# Designing a minibinder against a luciferase-like monooxygenase

The target is a luciferase-like monooxygenase from Nonomuraea.

Target sequence: MTERVKVGVVLPRPSDDPGEWLSDAVAFEAAGADALWVEHGAAPSLDPLTLTAALAALTYRSLLVVAVPEPSQPPVLATVERLSRGRLTLITGTTDVAGVGRWVSAAVPPGRAAWRETLRLAAERGDHGVLVPADPRLLDLLRNPDDPGGRHDLQLAQG

Starting binder: SEPERAEEEIVDQFYEIFQSFRDPELLARLLFALRAFFSPASVARLARRLLARPGVGEEFRRLFERHLREVEAQ

Predicted starting complex, target first:
Amino acid sequence: MTERVKVGVVLPRPSDDPGEWLSDAVAFEAAGADALWVEHGAAPSLDPLTLTAALAALTYRSLLVVAVPEPSQPPVLATVERLSRGRLTLITGTTDVAGVGRWVSAAVPPGRAAWRETLRLAAERGDHGVLVPADPRLLDLLRNPDDPGGRHDLQLAQG
Amino acid sequence: SEPERAEEEIVDQFYEIFQSFRDPELLARLLFALRAFFSPASVARLARRLLARPGVGEEFRRLFERHLREVEAQ
Repeated sequence: MTERVKVGVVLPRPSDDPGEWLSDAVAFEAAGADALWVEHGAAPSLDPLTLTAALAALTYRSLLVVAVPEPSQPPVLATVERLSRGRLTLITGTTDVAGVGRWVSAAVPPGRAAWRETLRLAAERGDHGVLVPADPRLLDLLRNPDDPGGRHDLQLAQG
Repeated sequence: SEPERAEEEIVDQFYEIFQSFRDPELLARLLFALRAFFSPASVARLARRLLARPGVGEEFRRLFERHLREVEAQ
């Protein structure tokens, strides 16, 4: 039994279409992302905690790591925590977040070989996970894990 | 009461978030998930507002109702 490198997806900042943003987030979880990472910045156009509540309601397994400047609405926070069912981590100003582990940013891989190399290097460094920007290319790689370093090689060999 | 007022504020903000949302399966999943934490009246009001949006036609309503029944049958 070996602990694998986790995959975190950095969602874009929410924009004028939060429905599509949420649909993309759900798609990444369904494809196997281990964490969804959200950075709202200093002047978000939508209330960060309320959007996080919606995200928590629509996801089931992924860790939700949400960077907010200052969460100060206790009833909303309580609701988000209930909807997240233990998956929520709020980051409020420190870069060292205990309990989240070491997550290292990586570029969107141009293809499967680069993706395998990204994961291999992260494993060699002992990283808990990699953070990759949300991108259709990443989504395709996650949905089709043909050779991310394991069992899926055997399935492809039949072709 | 204060809990009910906070609940309604959150549910109203969900309408703002989802008013452009066009996926009937995800909408059904959202509303079912909210039933575990919010009153049936608040969730029903949100559903009625979302189904009353411009561009929501009979096909969307039919698919939404089918997905909701499927989730409820779990």

Every structure and effect described here comes from prediction rather than measurement.

## Step 1: F37K

Q: With the starting binder as the baseline, what does F37K do in helix 2?

A: It is computed to be unfavorable. F37 rests against target R82 and L83, whereas the lysine variant cannot be placed reliably. A positive charge probably sits poorly beside an arginine and a leucine.

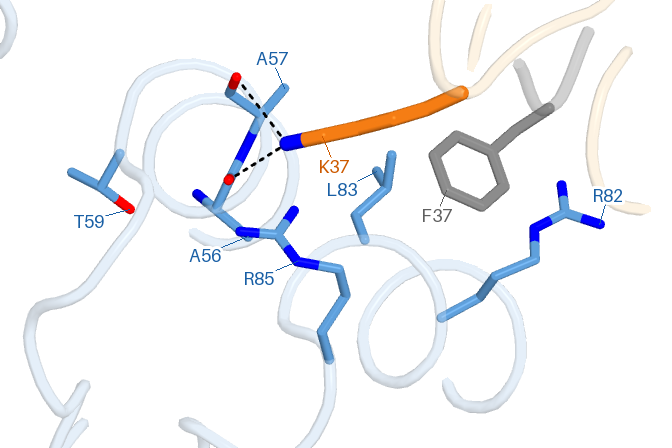
F37K near target R82 and L83, with the old side chain gray, the new one orange and target residues blue. Only one of the repeated predictions is pictured each time, with dashes for its possible hydrogen bonds; the text follows the consensus of the predictions, so the two can differ.

## Step 2: F37V

Q: What about F37V at the same position?

A: This replacement is computed to be favorable and enters the baseline. Valine keeps the packing against target R82 and L83, suggesting that a compact nonpolar group fits here better than a ring.

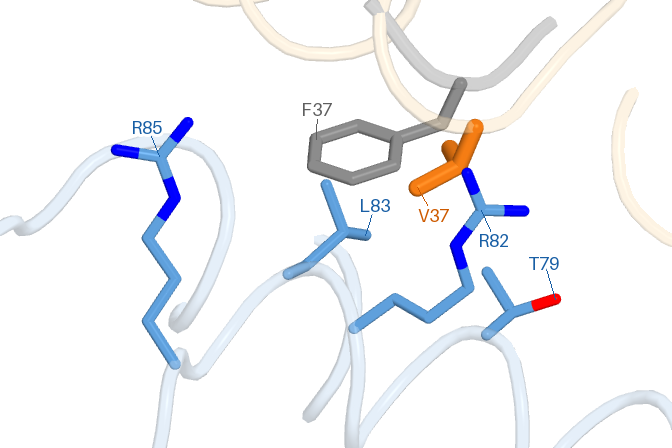
F37V beside target T79, R82 and L83.

## Step 3: I10Y+S20K+A33Y+V37Q

Q: How does I10Y+S20K+A33Y+V37Q, spanning helices 1 and 2, fare?

A: The computed effect is strongly unfavorable. In the baseline, I10 meets target P75 and V76, S20 grazes target D17, A33 meets target A57, and V37 meets target R82 and L83. The variant has no dependable placement. Added bulk or polarity may disrupt this packing, but no single replacement can be blamed.

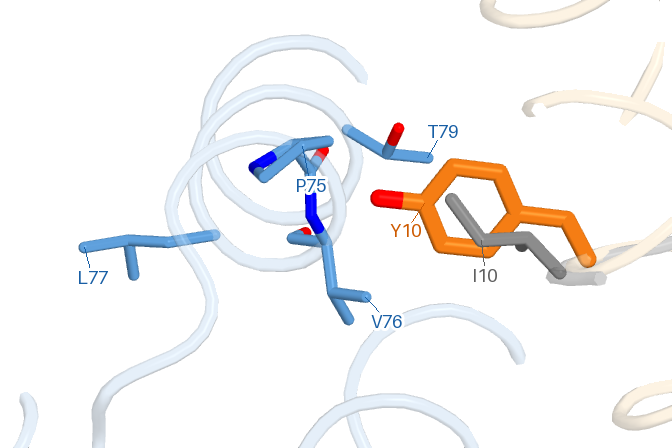
I10Y overlaid on the baseline pose, near target P75, V76 and T79.

## Step 4: F14N+F18M+F21G+A33W

Q: What follows from F14N+F18M+F21G+A33W?

A: It is computed to be strongly unfavorable, with the binding arrangement left uncertain. In helix 1, F14 covers target T50, A53 and A54, and F18 covers target L22 and A54; loop residue F21 lies on target G19. Removing these rings plausibly sacrifices nonpolar packing, while tryptophan may crowd target A57.

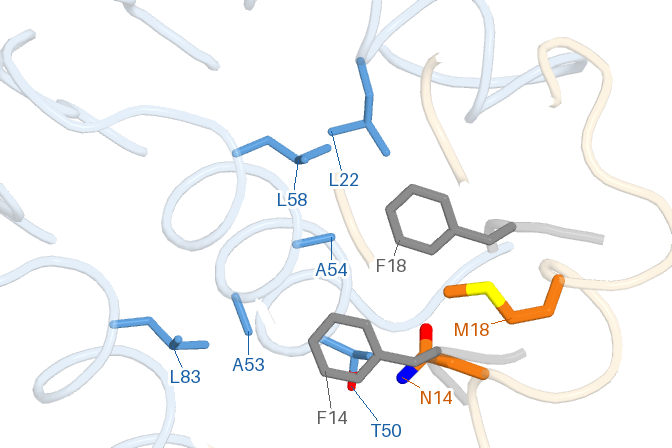
F14N+F18M overlaid on the baseline pose, near target L22, T50 and A54.

## Step 5: Q13V

Q: Does Q13V in helix 1 make a difference?

A: It is computed to be about neutral and is not kept. Valine still touches target T50 but cannot form glutamine's hydrogen bond to it. Elsewhere, binder L26 gains target L58 while binder I17 loses target T50, so the changes may offset one another.

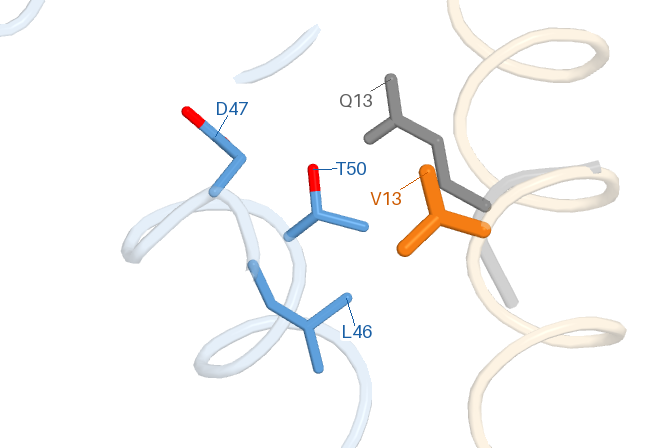
Q13V beside target L46, D47 and T50.

## Step 6: A33F

Q: What happens when A33F puts a ring on helix 2?

A: The computed result is strongly unfavorable. Alanine touches target A57; phenylalanine also reaches target L83, and binder R29 gains packing and a hydrogen bond with target Y60. These added contacts do not explain the decline, though the ring may be too bulky for a close fit.

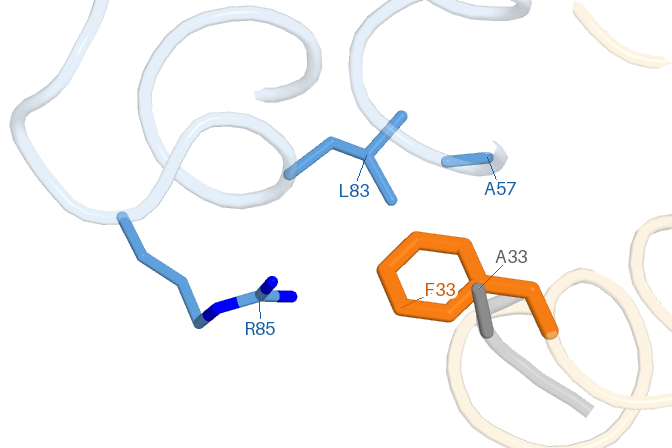
A33F near target A57, L83 and R85.

## Step 7: F21Y

Q: How does the loop respond to the extra hydroxyl of F21Y?

A: The replacement is computed to be unfavorable. Tyrosine preserves the contact with target G19 and adds a hydrogen bond to target S23. That bond may not repay the cost of stripping water from the hydroxyl.

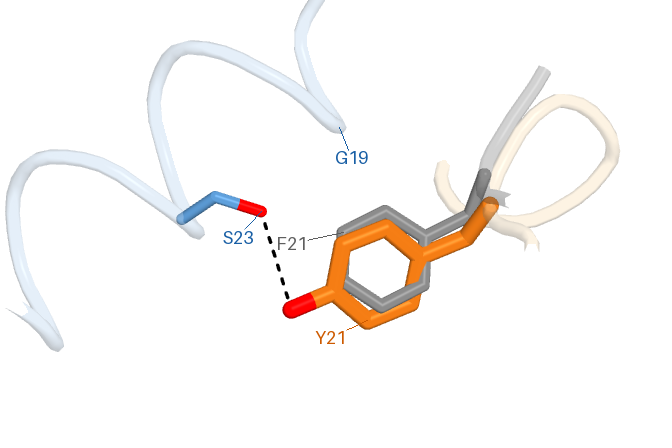
F21Y beside target G19 and S23.

## Step 8: F14P

Q: What does F14P do within helix 1?

A: It is computed to be highly unfavorable. The ring that covers target T50, A53 and A54 is gone, and no reliable complex emerges. Proline also lacks the backbone hydrogen that helices use for bonding, so it may distort the helix.

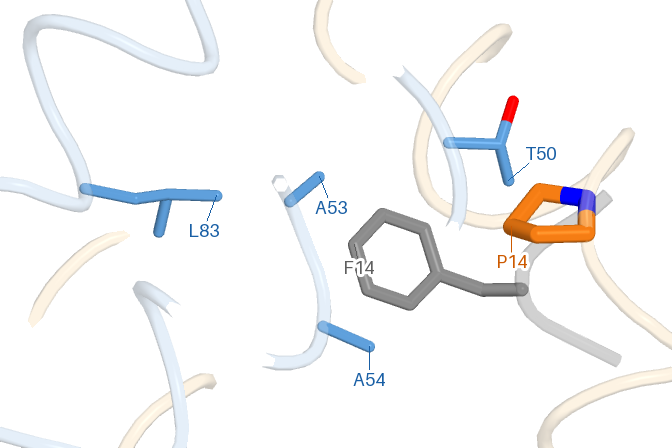
F14P near target T50, A53 and A54.

## Step 9: A36M

Q: And a longer side chain in helix 2, with A36M?

A: The computed effect is roughly neutral, so the baseline stands. A36 hydrogen-bonds to target R82 through its backbone, while methionine makes no lasting target contact. That bond appears to matter little.

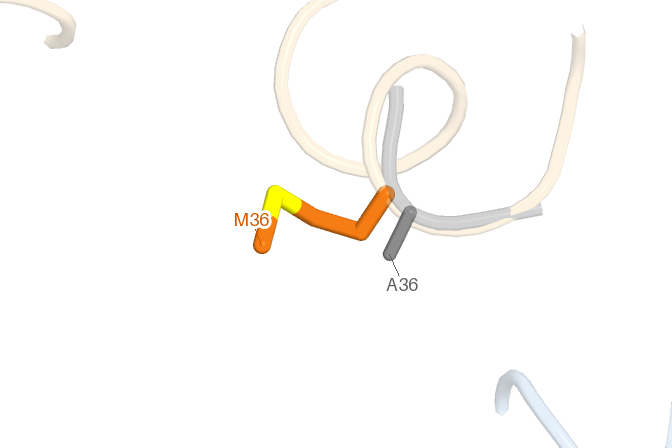
A36M, with no target residue near enough to show.

## Step 10: Q13H+F18Y+L26N+F38Y

Q: Where does Q13H+F18Y+L26N+F38Y take the design?

A: The set is computed to be strongly unfavorable. In the baseline, Q13 bonds to target T50, F18 meets target L22 and A54, L26 meets target S23, and loop residue F38 meets target T79. The variant's position is unresolved. Polar groups at formerly nonpolar contacts may be responsible, but their effects cannot be separated.

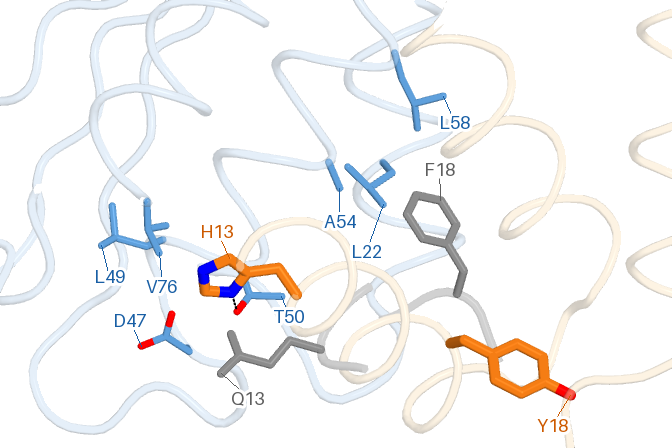
Q13H+F18Y near target L22, D47, T50 and A54.

## Step 11: Q13I

Q: How does Q13I compare with the baseline?

A: Isoleucine is computed to be unfavorable. It keeps the packing against target T50 and loses the hydrogen bond. Valine loses that bond without penalty, so isoleucine's extra bulk is the likelier cause.

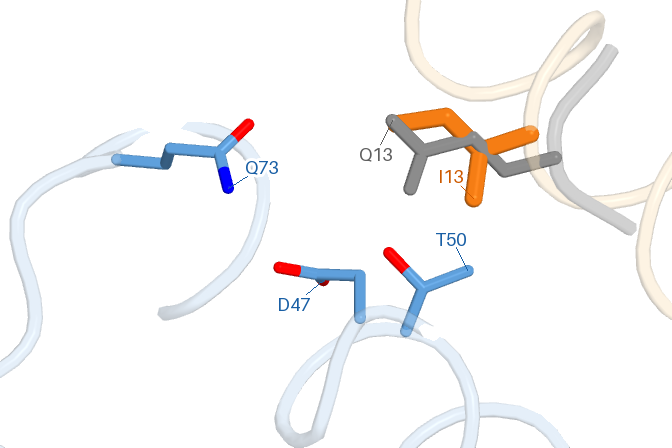
Q13I near target D47, T50 and Q73.

## Step 12: A36G

Q: What if A36G removes a methyl group from helix 2?

A: Little change is computed, and alanine stays. Glycine retains the backbone hydrogen bond to target R82. Together with A36M, this suggests the side chain here contributes little.

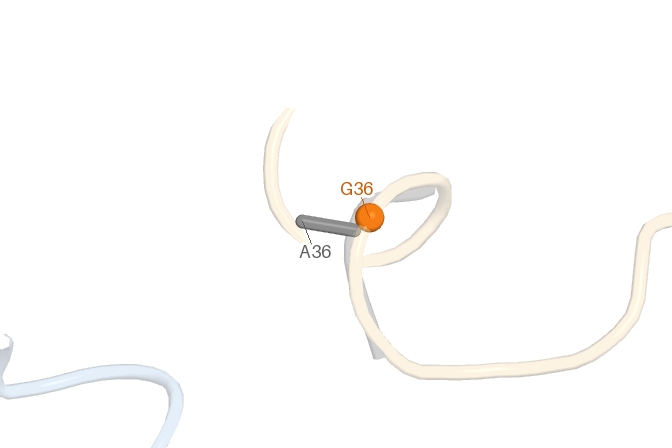
A36G, with no target residue close enough to draw.

## Step 13: I10M

Q: What comes of I10M in helix 1?

A: It is computed to be favorable and joins the baseline. Packing shifts from target P75 and V76 to target V76 and T79, perhaps because a flexible, unbranched chain follows that helix better. Binder R29 also gains packing and a hydrogen bond with target Y60, while binder L30 loses target L58.

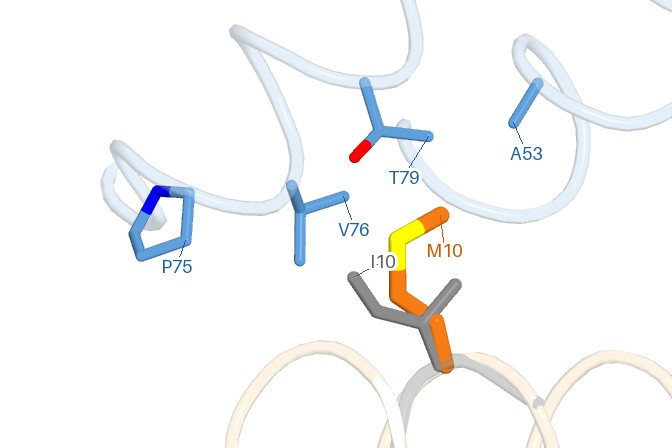
I10M beside target P75, V76 and T79.

## Step 14: P3Q+F14L+F21M+L26H

Q: How does P3Q+F14L+F21M+L26H turn out?

A: Computed to be favorable, it becomes the baseline. Q3 brushes target P75, where proline had no lasting contact. L14 keeps target T50 and A54 but gives up target A53, and M21 adds target L22 to the contact with target G19.

H26 preserves leucine's packing against target S23 and V26 and adds a hydrogen bond to that serine. Binder S20 also gains a bond to the backbone of target G19. Better polar pairing may help, but the credit belongs to the whole set.

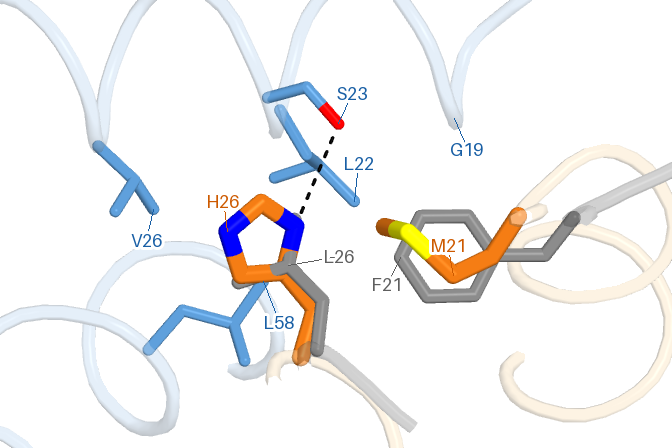
L26H+F21M beside target G19, L22, S23 and V26.

## Step 15: E2L+E9N+L14H+A33V

Q: What is the effect of E2L+E9N+L14H+A33V?

A: It is computed to be very unfavorable, and the binder has no trustworthy placement. In the baseline, E2 touches target P75, E9 grazes target Q73, L14 meets target T50 and A54, and A33 meets target A57. Polar histidine and bulkier valine are plausible causes, though neither is tested alone.

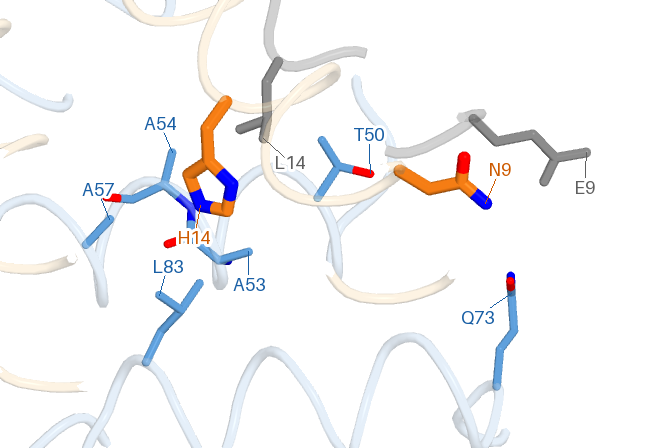
L14H+E9N near target T50, A54 and Q73.

## Step 16: Q13V+D23N+F32R+A47L

Q: What happens with Q13V+D23N+F32R+A47L?

A: The combination is computed to be favorable and is carried forward. Q13 now lies against target D47 and T50, and valine adds target L46. Binder M10 gains target T50, I17 gains target A54, and S20 gains target P18. Binder L14 and F18 both lose target A54, and F18 also loses target L22.

Binder positions 23 (loop), 32 (helix 2) and 47 (helix 3) make no persistent target contact before or after. Since Q13V alone is neutral on an earlier baseline, the gain may depend on these replacements or on the changed background.

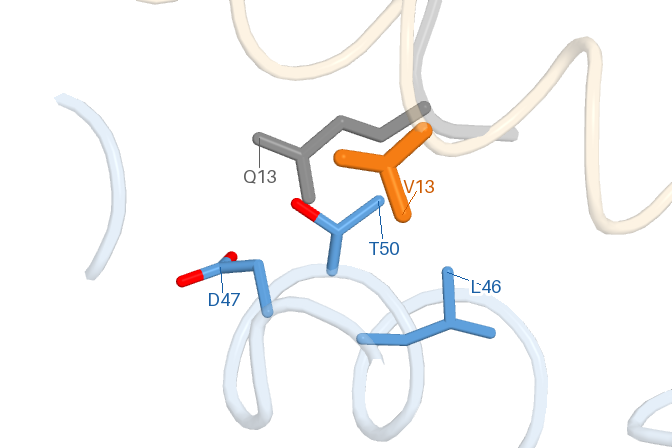
Q13V with target L46, D47 and T50.

## Step 17: R29L

Q: What does removing a charge from helix 2 with R29L do?

A: Its computed effect is strongly unfavorable. Arginine lies against target L58 and Y60, hydrogen-bonding to the leucine's backbone and to the tyrosine. Binder L29 only grazes them, and its side chain cannot supply those bonds. Binder V13 also loses target D47, and I17 loses target T50 and A54, suggesting that arginine helps seat the wider interface.

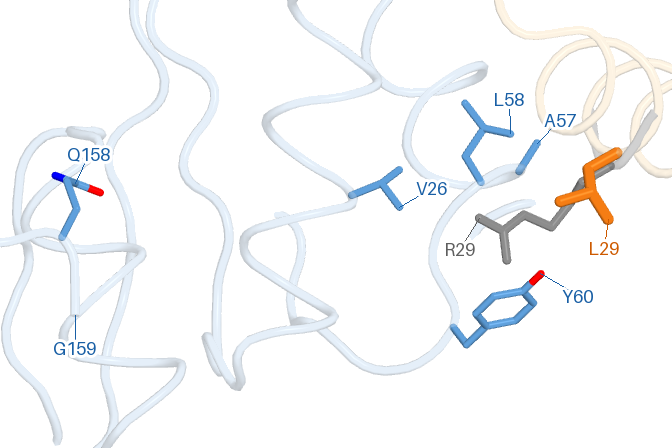
R29L near target A57, L58 and Y60.

## Step 18: I17K

Q: What does adding a charge to helix 1 with I17K do?

A: This is computed to be strongly unfavorable. I17 nestles among target P18, T50, L51 and A54, whereas the lysine variant finds no convincing arrangement. Burying a charge in this largely nonpolar patch is probably costly.

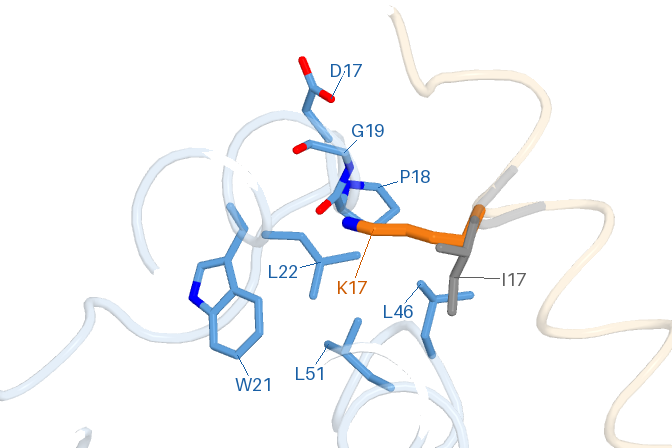
I17K overlaid on the baseline pose, near target P18, L22 and L51.

## The resulting design

The best design comes from step 16 and is computed to be far more favorable than the start, with a confidently predicted interface. It carries P3Q+I10M+Q13V+F14L+F21M+D23N+L26H+F32R+F37V+A47L.

Final binder: SEQERAEEEMVDVLYEIFQSMRNPEHLARLLRALRAVFSPASVARLLRRLLARPGVGEEFRRLFERHLREVEAQ

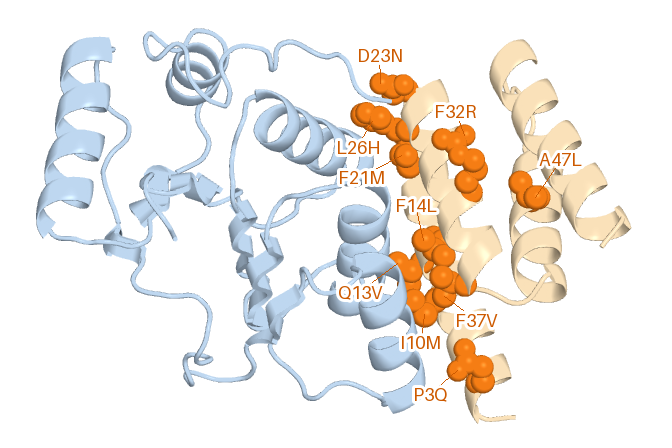
The final complex, with the target pale blue, the binder pale orange and side chains that differ from the start as orange spheres.

## What this target wants

The predictions favor a nonpolar face on binder helix 1. M10, V13, L14 and I17 gather around target T50, with M10 extending to target V76 and T79, and I17 to target P18, L51 and A54.

On helix 2, they favor hydrogen-bonding R29 at target L58 and Y60, small A33 against target A57, and compact, nonpolar V37 at target T79, R82 and L83. Binder S20 and H26 add hydrogen bonds to target G19 and S23, respectively, and F38 covers target T79, though none is tested alone. Binder position 36 appears tolerant.

The predictions disfavor lysine at binder positions 17 and 37, proline at 14, leucine at 29, a large ring at 33, isoleucine at 13 and tyrosine at 21.